Picture a tryptophan on the flank of a helix, with greasy neighbours on one side and arginines on the other. It belongs to an N-acetyltransferase domain-containing protein from Eubacteriales, and our binder is a nanobody that sits against it. Everything I show, structures and outcomes alike, is computed rather than measured, so whether any of these designs really binds is unknown.

The target's sequence: MSPLRFFTAEDPDMVWVRAIRRQVFVQDLGVPEQQEFDAADLPGADTVYALLAAEGCPLGTGRLQGAAENYKIGRIAFLPAARGQGSGRRLVTALVRRAAEQGAHRVPVDARLEAVGFYEKLGFVPCGQPFVQRGMRHLPMELTGAALRRLLGENDHDEEEK

The starting nanobody's sequence: QVQLQESGGGLVQAGGSLRLSCAASEHNFSRYIMGWFRQAPGKEREFVAAIASKGNLTYYADSVKGRFTISRDNAKRTQYLQMSSLKPEDTAVYYCAARDFRSYSYYSEPYYYWGQGTQVTVSS

The two are predicted to dock like this:
Amino acid sequence: MSPLRFFTAEDPDMVWVRAIRRQVFVQDLGVPEQQEFDAADLPGADTVYALLAAEGCPLGTGRLQGAAENYKIGRIAFLPAARGQGSGRRLVTALVRRAAEQGAHRVPVDARLEAVGFYEKLGFVPCGQPFVQRGMRHLPMELTGAALRRLLGENDHDEEEK
Amino acid sequence: QVQLQESGGGLVQAGGSLRLSCAASEHNFSRYIMGWFRQAPGKEREFVAAIASKGNLTYYADSVKGRFTISRDNAKRTQYLQMSSLKPEDTAVYYCAARDFRSYSYYSEPYYYWGQGTQVTVSS
Repeated sequence: MSPLRFFTAEDPDMVWVRAIRRQVFVQDLGVPEQQEFDAADLPGADTVYALLAAEGCPLGTGRLQGAAENYKIGRIAFLPAARGQGSGRRLVTALVRRAAEQGAHRVPVDARLEAVGFYEKLGFVPCGQPFVQRGMRHLPMELTGAALRRLLGENDHDEEEK
Repeated sequence: QVQLQESGGGLVQAGGSLRLSCAASEHNFSRYIMGWFRQAPGKEREFVAAIASKGNLTYYADSVKGRFTISRDNAKRTQYLQMSSLKPEDTAVYYCAARDFRSYSYYSEPYYYWGQGTQVTVSS
């Protein structure tokens, strides 16, 4: 089982968050390095990071920006070894749960166009016009209402035909 | 508890090379993230490099990137730091460190096991 750990920018495990994002976004997708890391990654920001790792092998990461019910998921990145294991659903669900525990009723994400289908399967819906960020096309999406409650309820084995 | 023992430190001229080794007592070495930290006189201990348990991912402090290479041999329960193009500013006690990810909690702090250190001195 691959543990998930939450922490802030001061945590020593930030080295693995940076390593995964550099590999996936900077090296594999060609994002300029100065555009990948931003003000939300500075110490003192209201950003919480999730790291998925198993047996000392970092696999994936994501971040949750915000405070006071204004939470946003971003920077979801997985190394190839994590593909096809349900890691994306698990990580995003954990970030959504973290936001809800802090009072969020709405969880937005700026989804890369290639990932829109993944977020739709989790119940996210488009909530704005497409735009370009870090040289990649994005669609604003959000999870709210019954879809949010459904996603969080499924993890308690309360899944029924709906 | 893992016990860690560094070796390979010494005196070297600027521009030279050294290879540090760190041997571990723990039979489960292959599950640990390994790293190197250093502490120069009058300074705080600082991160140098880290390597994931499978060796598939490494990370370096900006001050050493391109000059230092971290590696590991899980069969020998040993990690290495190959240091090249050494500068007087690299003079420090170098510490081997190990971390186990299996003990996650939302509020847990990272826990490192530390070696006793090995001195590296770079003369001009």

Both chains are numbered straight through from the first residue shown, not by an antibody scheme. The tryptophan is the target's W16. Beside its helix run two strands, one holding L4, R5 and F6, the other L51, L52 and A53. A loop with E55 and G56 leads on to C57 and P58. The nanobody covers this surface with all three of its CDRs, the loops that usually do the recognising. Each mutant is built on the best design so far and compared with it.

The first mutant is S30R/R99Y/Y104F/Y112L. In the starting nanobody, R99 forms a salt bridge with the target's D13, Y104 lies against P3, L4 and R5, and S30 and Y112 only graze E55 and P12. The mutant is a poorer predicted binder, so the start is kept. The model finds no placement it trusts, so there are no new contacts to read. One plausible cost is the charge partner that D13 loses when R99 becomes tyrosine.

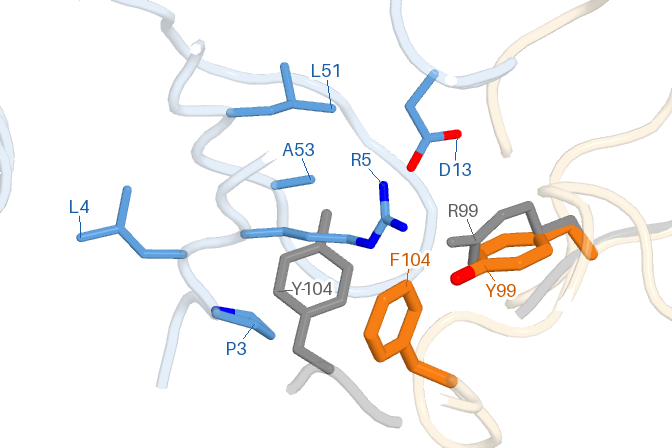
Old side chains are gray, new ones orange and target residues blue: Y104F and R99Y, laid onto the earlier pose, near the target's P3, L4, R5, D13, L51 and A53. These views use one predicted model apiece and draw its polar contacts as dashes; only those that persist from model to model count as bonds in the text.

Next comes F101E/P110F. The binder's F101 nestles among D13, L51, A53 and G56, while P110 rests on R5. This mutant ranks worse, and the start remains the best design so far. Again the model can't place it with confidence. Glutamate would bring a negative charge towards D13, which is also negative, and that may be part of the trouble.

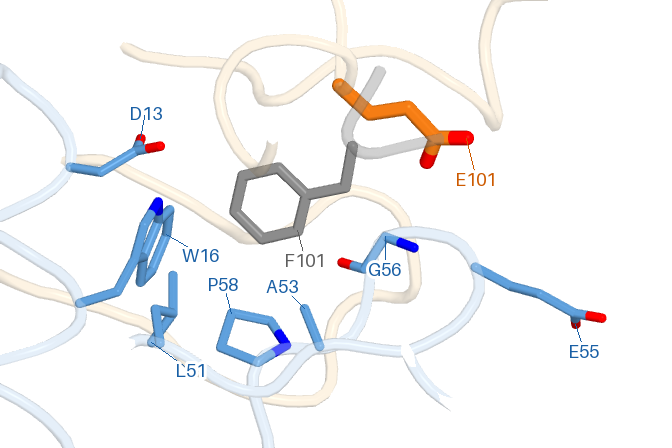
F101E, with the target's D13, W16, L51, A53, E55, G56 and P58.

Now A52L/S53N/L57V/Y112V. A52 touches W16 and P58; L57 covers W16, A19 and P58. S53 hydrogen-bonds to the backbone of E55 and G56, and Y112 brushes P12. Predicted binding is weaker, and nothing is carried forward. With four mutations and no trustworthy pose, the contacts can't tell us which change is to blame.

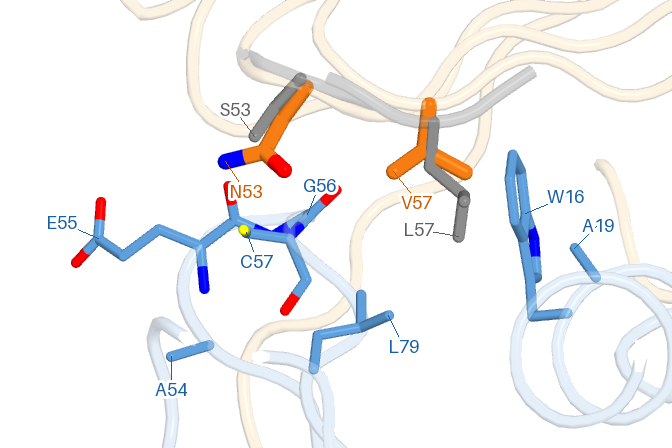
L57V and S53N, laid onto the earlier pose, near the target's W16, A19, A54, E55, G56, C57 and L79.

The fourth mutant, L57W/Y104M, alters the same L57 beside W16 and the same Y104 on P3, L4 and R5. It is a far better predicted binder and becomes the best design so far. M104 keeps all three of its predecessor's contacts, while W57 turns to the target's C57 and L79. Elsewhere, K54 gains a salt bridge with E55. The broad, nonpolar tryptophan may help by covering new surface, but the two mutations arrive together and can't be credited separately.

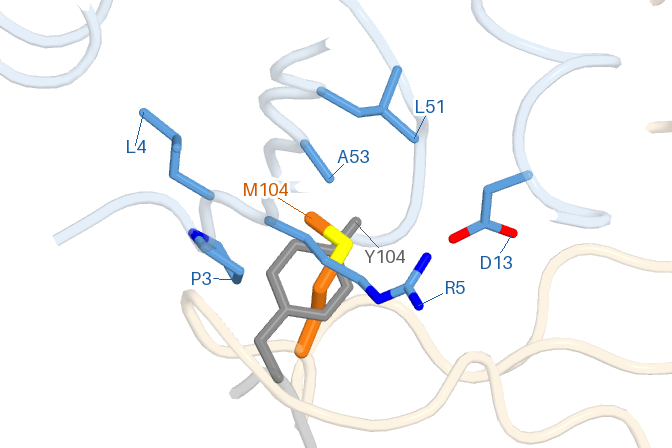
Y104M, with the target's P3, L4, R5, D13, L51 and A53.

On that design we try F101Y/S108Y. F101 now reaches W16, L51, A53, G56 and P58, and the backbone of S108 hydrogen-bonds to R5. The mutant ranks far worse and is dropped. Y101 keeps G56, picks up E55 and loses the rest; Y108 has no steady contact at all. Tyrosine's polar hydroxyl probably suits that mostly nonpolar pocket less well than plain phenylalanine, though S108Y may share the blame.

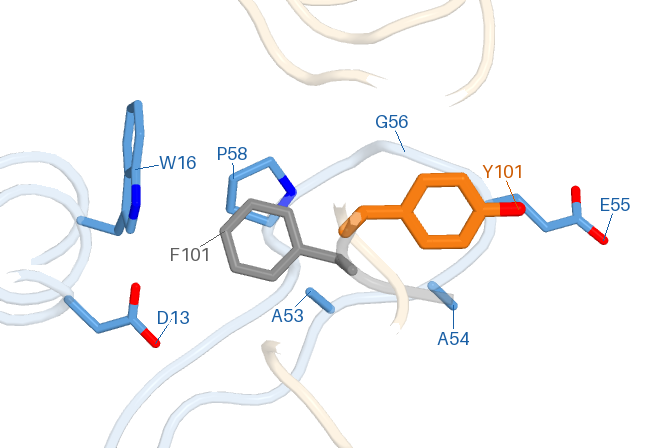
F101Y, with the target's D13, W16, A53, A54, E55, G56 and P58.

Then S53I/S105T. S53 hydrogen-bonds to the backbone of E55, and S105 lightly touches L4 and R5. This one is expected to be a stronger binder, and both mutations are carried forward. I53 gives up the hydrogen bond but lies against G56 and C57, while T105 adds only a faint touch on E160. The likely gain is nonpolar surface at position 53, with the caveat that the threonine came along too.

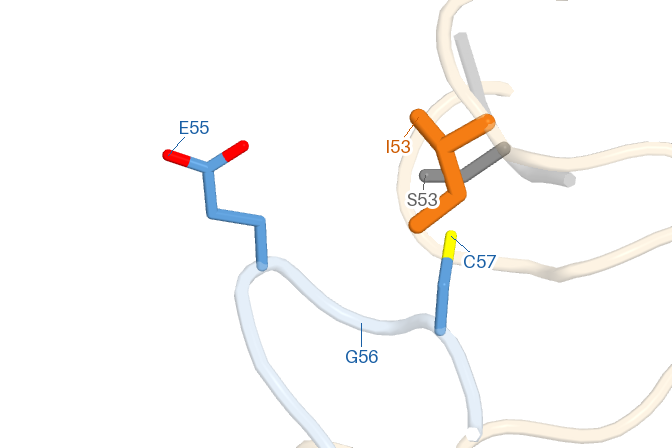
S53I, with the target's E55, G56 and C57.

The next mutant is Y59E/F101L. Y59 touches W16, P58 and L79 and hydrogen-bonds to the backbone of P58; F101 still fills its pocket. Predicted binding is far weaker, so the best design so far stands. E59 does make a salt bridge with R22, but otherwise meets only A19. L101 keeps A53, G56 and P58 while losing W16 and L51. My inference is that one new charge pair doesn't repay the lost aromatic surface at 59.

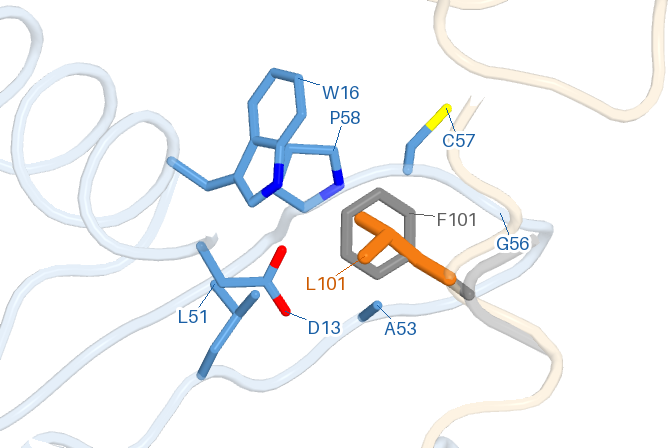
F101L, with the target's D13, W16, L51, A53, G56, C57 and P58.

Y59E returns in the mutant Y59E/T105S, this time with F101 left alone. Y59 has the contacts just described, and T105 only skims L4, R5 and E160. The result is again a far poorer predicted binder, and it is set aside. Here E59 touches A19 without even the salt bridge, and S105 keeps its light touches on L4 and R5. Y59E is common to both mutants, which makes the loss of the large aromatic ring the likeliest cost.

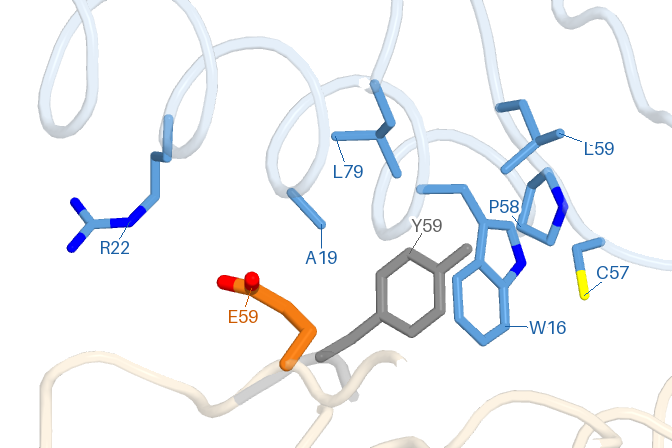
Y59E, with the target's W16, A19, R22, C57, P58, L59 and L79.

Four mutations come next: I53P/W57L/F101L/S103G. I53 sits on G56 and C57, W57 on L79 and P80, and F101 in its pocket; S103 has no steady contact. The mutant ranks better and becomes the best design so far. P53 holds the same two residues as isoleucine did, L57 returns to W16 and A19, and L101 keeps A53, G56 and P58. R31 also gains a salt bridge with E55. Compact nonpolar side chains seem to fit this arrangement, though no single mutation can claim the gain.

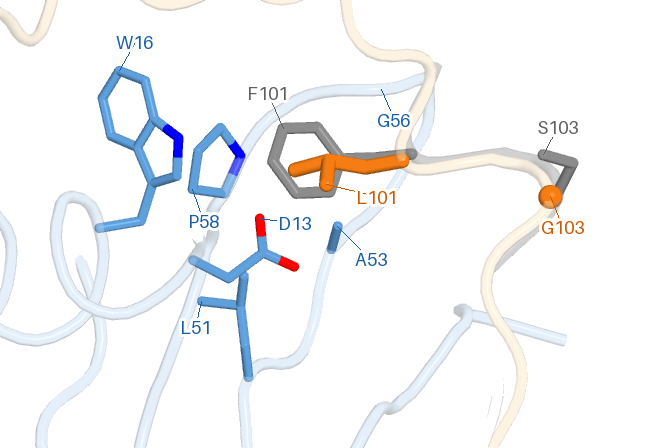
F101L and S103G, with the target's D13, W16, L51, A53, G56 and P58.

Y106R/P110K moves to the far end of CDR3. Y106 pairs backbone to backbone with L4 and F6 and also packs its side chain there, while P110 lies on R5 and P12. This mutant is expected to be a far weaker binder, and it goes no further. R106 merely grazes R5 and K162, and K110 finds no steady contact. Bringing positive arginine near two positive residues is a likely penalty.

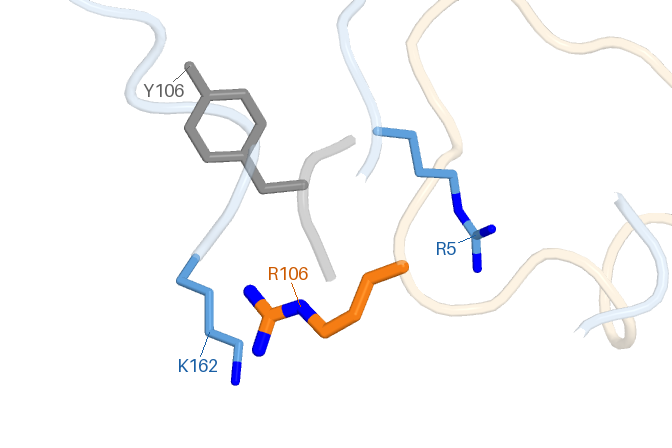
Y106R, with the old binder laid onto the new pose, near the target's R5 and K162.

Consider L101F/M104Y/T105Y/Y107N. L101 touches A53, G56 and P58; M104 spans P3, L4, R5, L51 and L52; T105 skims L4 and R5; Y107 leans on F6. Compared with the best design so far, the mutant ranks far worse and is discarded. The model offers no dependable pose, so the cause can't be divided among the four.

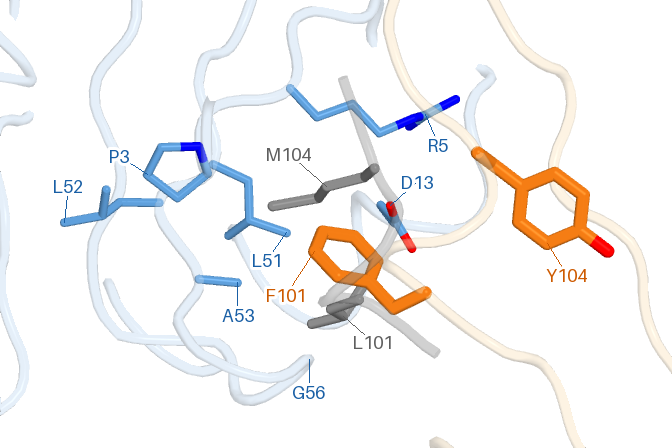
L101F and M104Y, with the target's P3, R5, D13, L51, L52, A53 and G56.

L101Q/Y107L changes two of those positions again: L101 on A53, G56 and P58, and Y107 on F6. Predicted binding drops a long way, and the best design so far is unchanged. Once more there is no reliable pose. Glutamine's polar amide may be poorly matched to the nonpolar A53 and P58, but Y107L is not cleared.

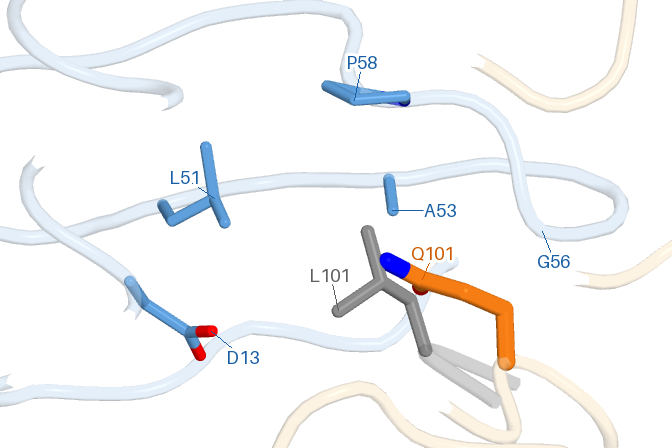
L101Q, laid onto the earlier pose, near the target's D13, L51, A53, G56 and P58.

At the other edge we test R31N/E109K. R31 holds its salt bridge with E55, and E109 lightly touches R5. The mutant ranks about level with the best design so far, which is kept. N31 now hydrogen-bonds to the backbone of E55, and K109 still just touches R5. Perhaps the new polar contact makes up for the lost charge pair.

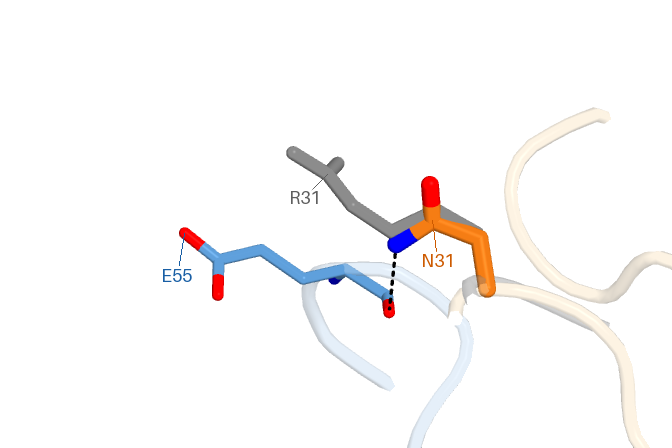
R31N, with the target's E55.

P53S/T105S puts serine at both positions. P53 packs against G56 and C57, and T105 grazes L4 and R5. It proves a far poorer predicted binder and is not adopted. S53 makes only glancing contact with E55, G56 and C57, and the salt bridge between R31 and E55 disappears. Serine is smaller and more polar than proline, so lost nonpolar packing is a reasonable suspect.

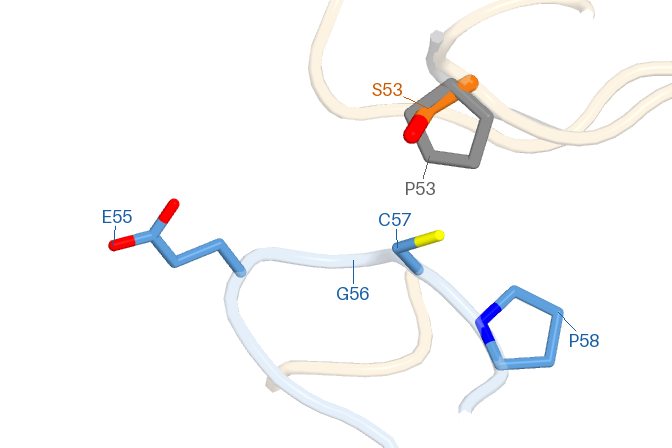
P53S, with the target's E55, G56, C57 and P58.

In I33M/Y59Q, I33 starts on W16 and P58, and Y59 on V15, R18, A19 and R22. The mutant ranks worse, leaving the best design so far in place. M33 loses P58. Q59 keeps V15, R18 and A19 and hydrogen-bonds to R22, so polar reach alone doesn't rescue it; the missing aromatic ring may matter here too.

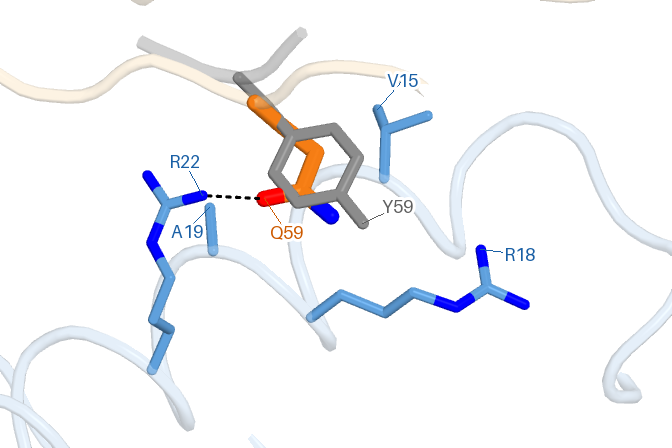
Y59Q, with the target's V15, R18, A19 and R22.

Then P53S/L101F, with P53 on G56 and C57 and L101 on A53, G56 and P58. It is a poorer predicted binder and is rejected. F101 regains W16 and L51, yet the whole pose shifts, S53 barely meets E55, and R31 loses its salt bridge. The larger ring's extra contacts don't offset those changes, and the weakened packing at 53 is a possible cause.

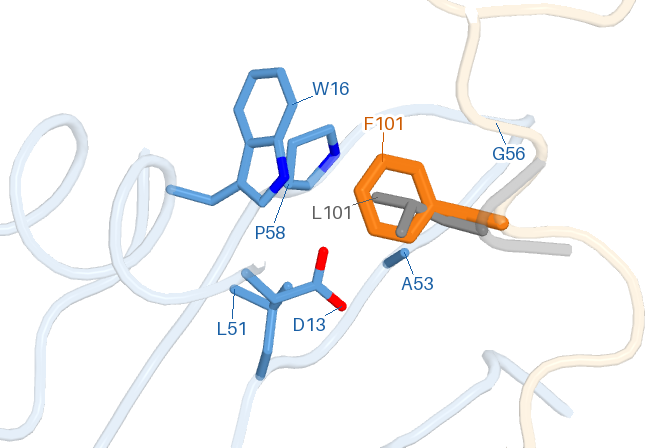
L101F, with the target's D13, W16, L51, A53, G56 and P58.

That was the last trial. The overall best is the mutant that brought in P53, L57, L101 and G103, on top of M104 and T105 from earlier rounds. It is a far better predicted binder than the start.

The final nanobody's sequence: QVQLQESGGGLVQAGGSLRLSCAASEHNFSRYIMGWFRQAPGKEREFVAAIAPKGNLTYYADSVKGRFTISRDNAKRTQYLQMSSLKPEDTAVYYCAARDLRGMTYYSEPYYYWGQGTQVTVSS

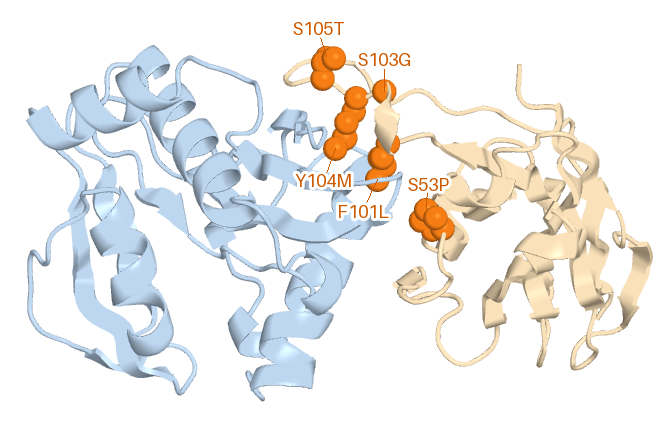
The whole final complex, with the target pale blue, the binder pale orange and the side chains that differ from the start shown as orange spheres.

So what does this target want? Around W16, the predictions favor nonpolar binder side chains at 33, 52 and 57. Position 57 accepts leucine or tryptophan, depending on the surrounding pose. Position 59 favors tyrosine: both glutamate mutants and the glutamine one fare worse, although each carried a second mutation. At 53, facing G56 and C57, isoleucine and then proline accompany gains, while going back to serine accompanies losses.

Position 101 wants a nonpolar side chain. Phenylalanine serves the earlier designs and leucine the final one, whereas glutamate, tyrosine and glutamine all appear in poorer mutants. At 104, methionine suits the strip from P3 to L52. Keep Y106 for its pairing with L4 and F6, and be wary of adding positive charge near R5. R99 opposite D13 is worth keeping, and at 31 either arginine or asparagine can serve E55. Most of these mutations travelled in company, so treat the lessons as predicted preferences, not proven rules.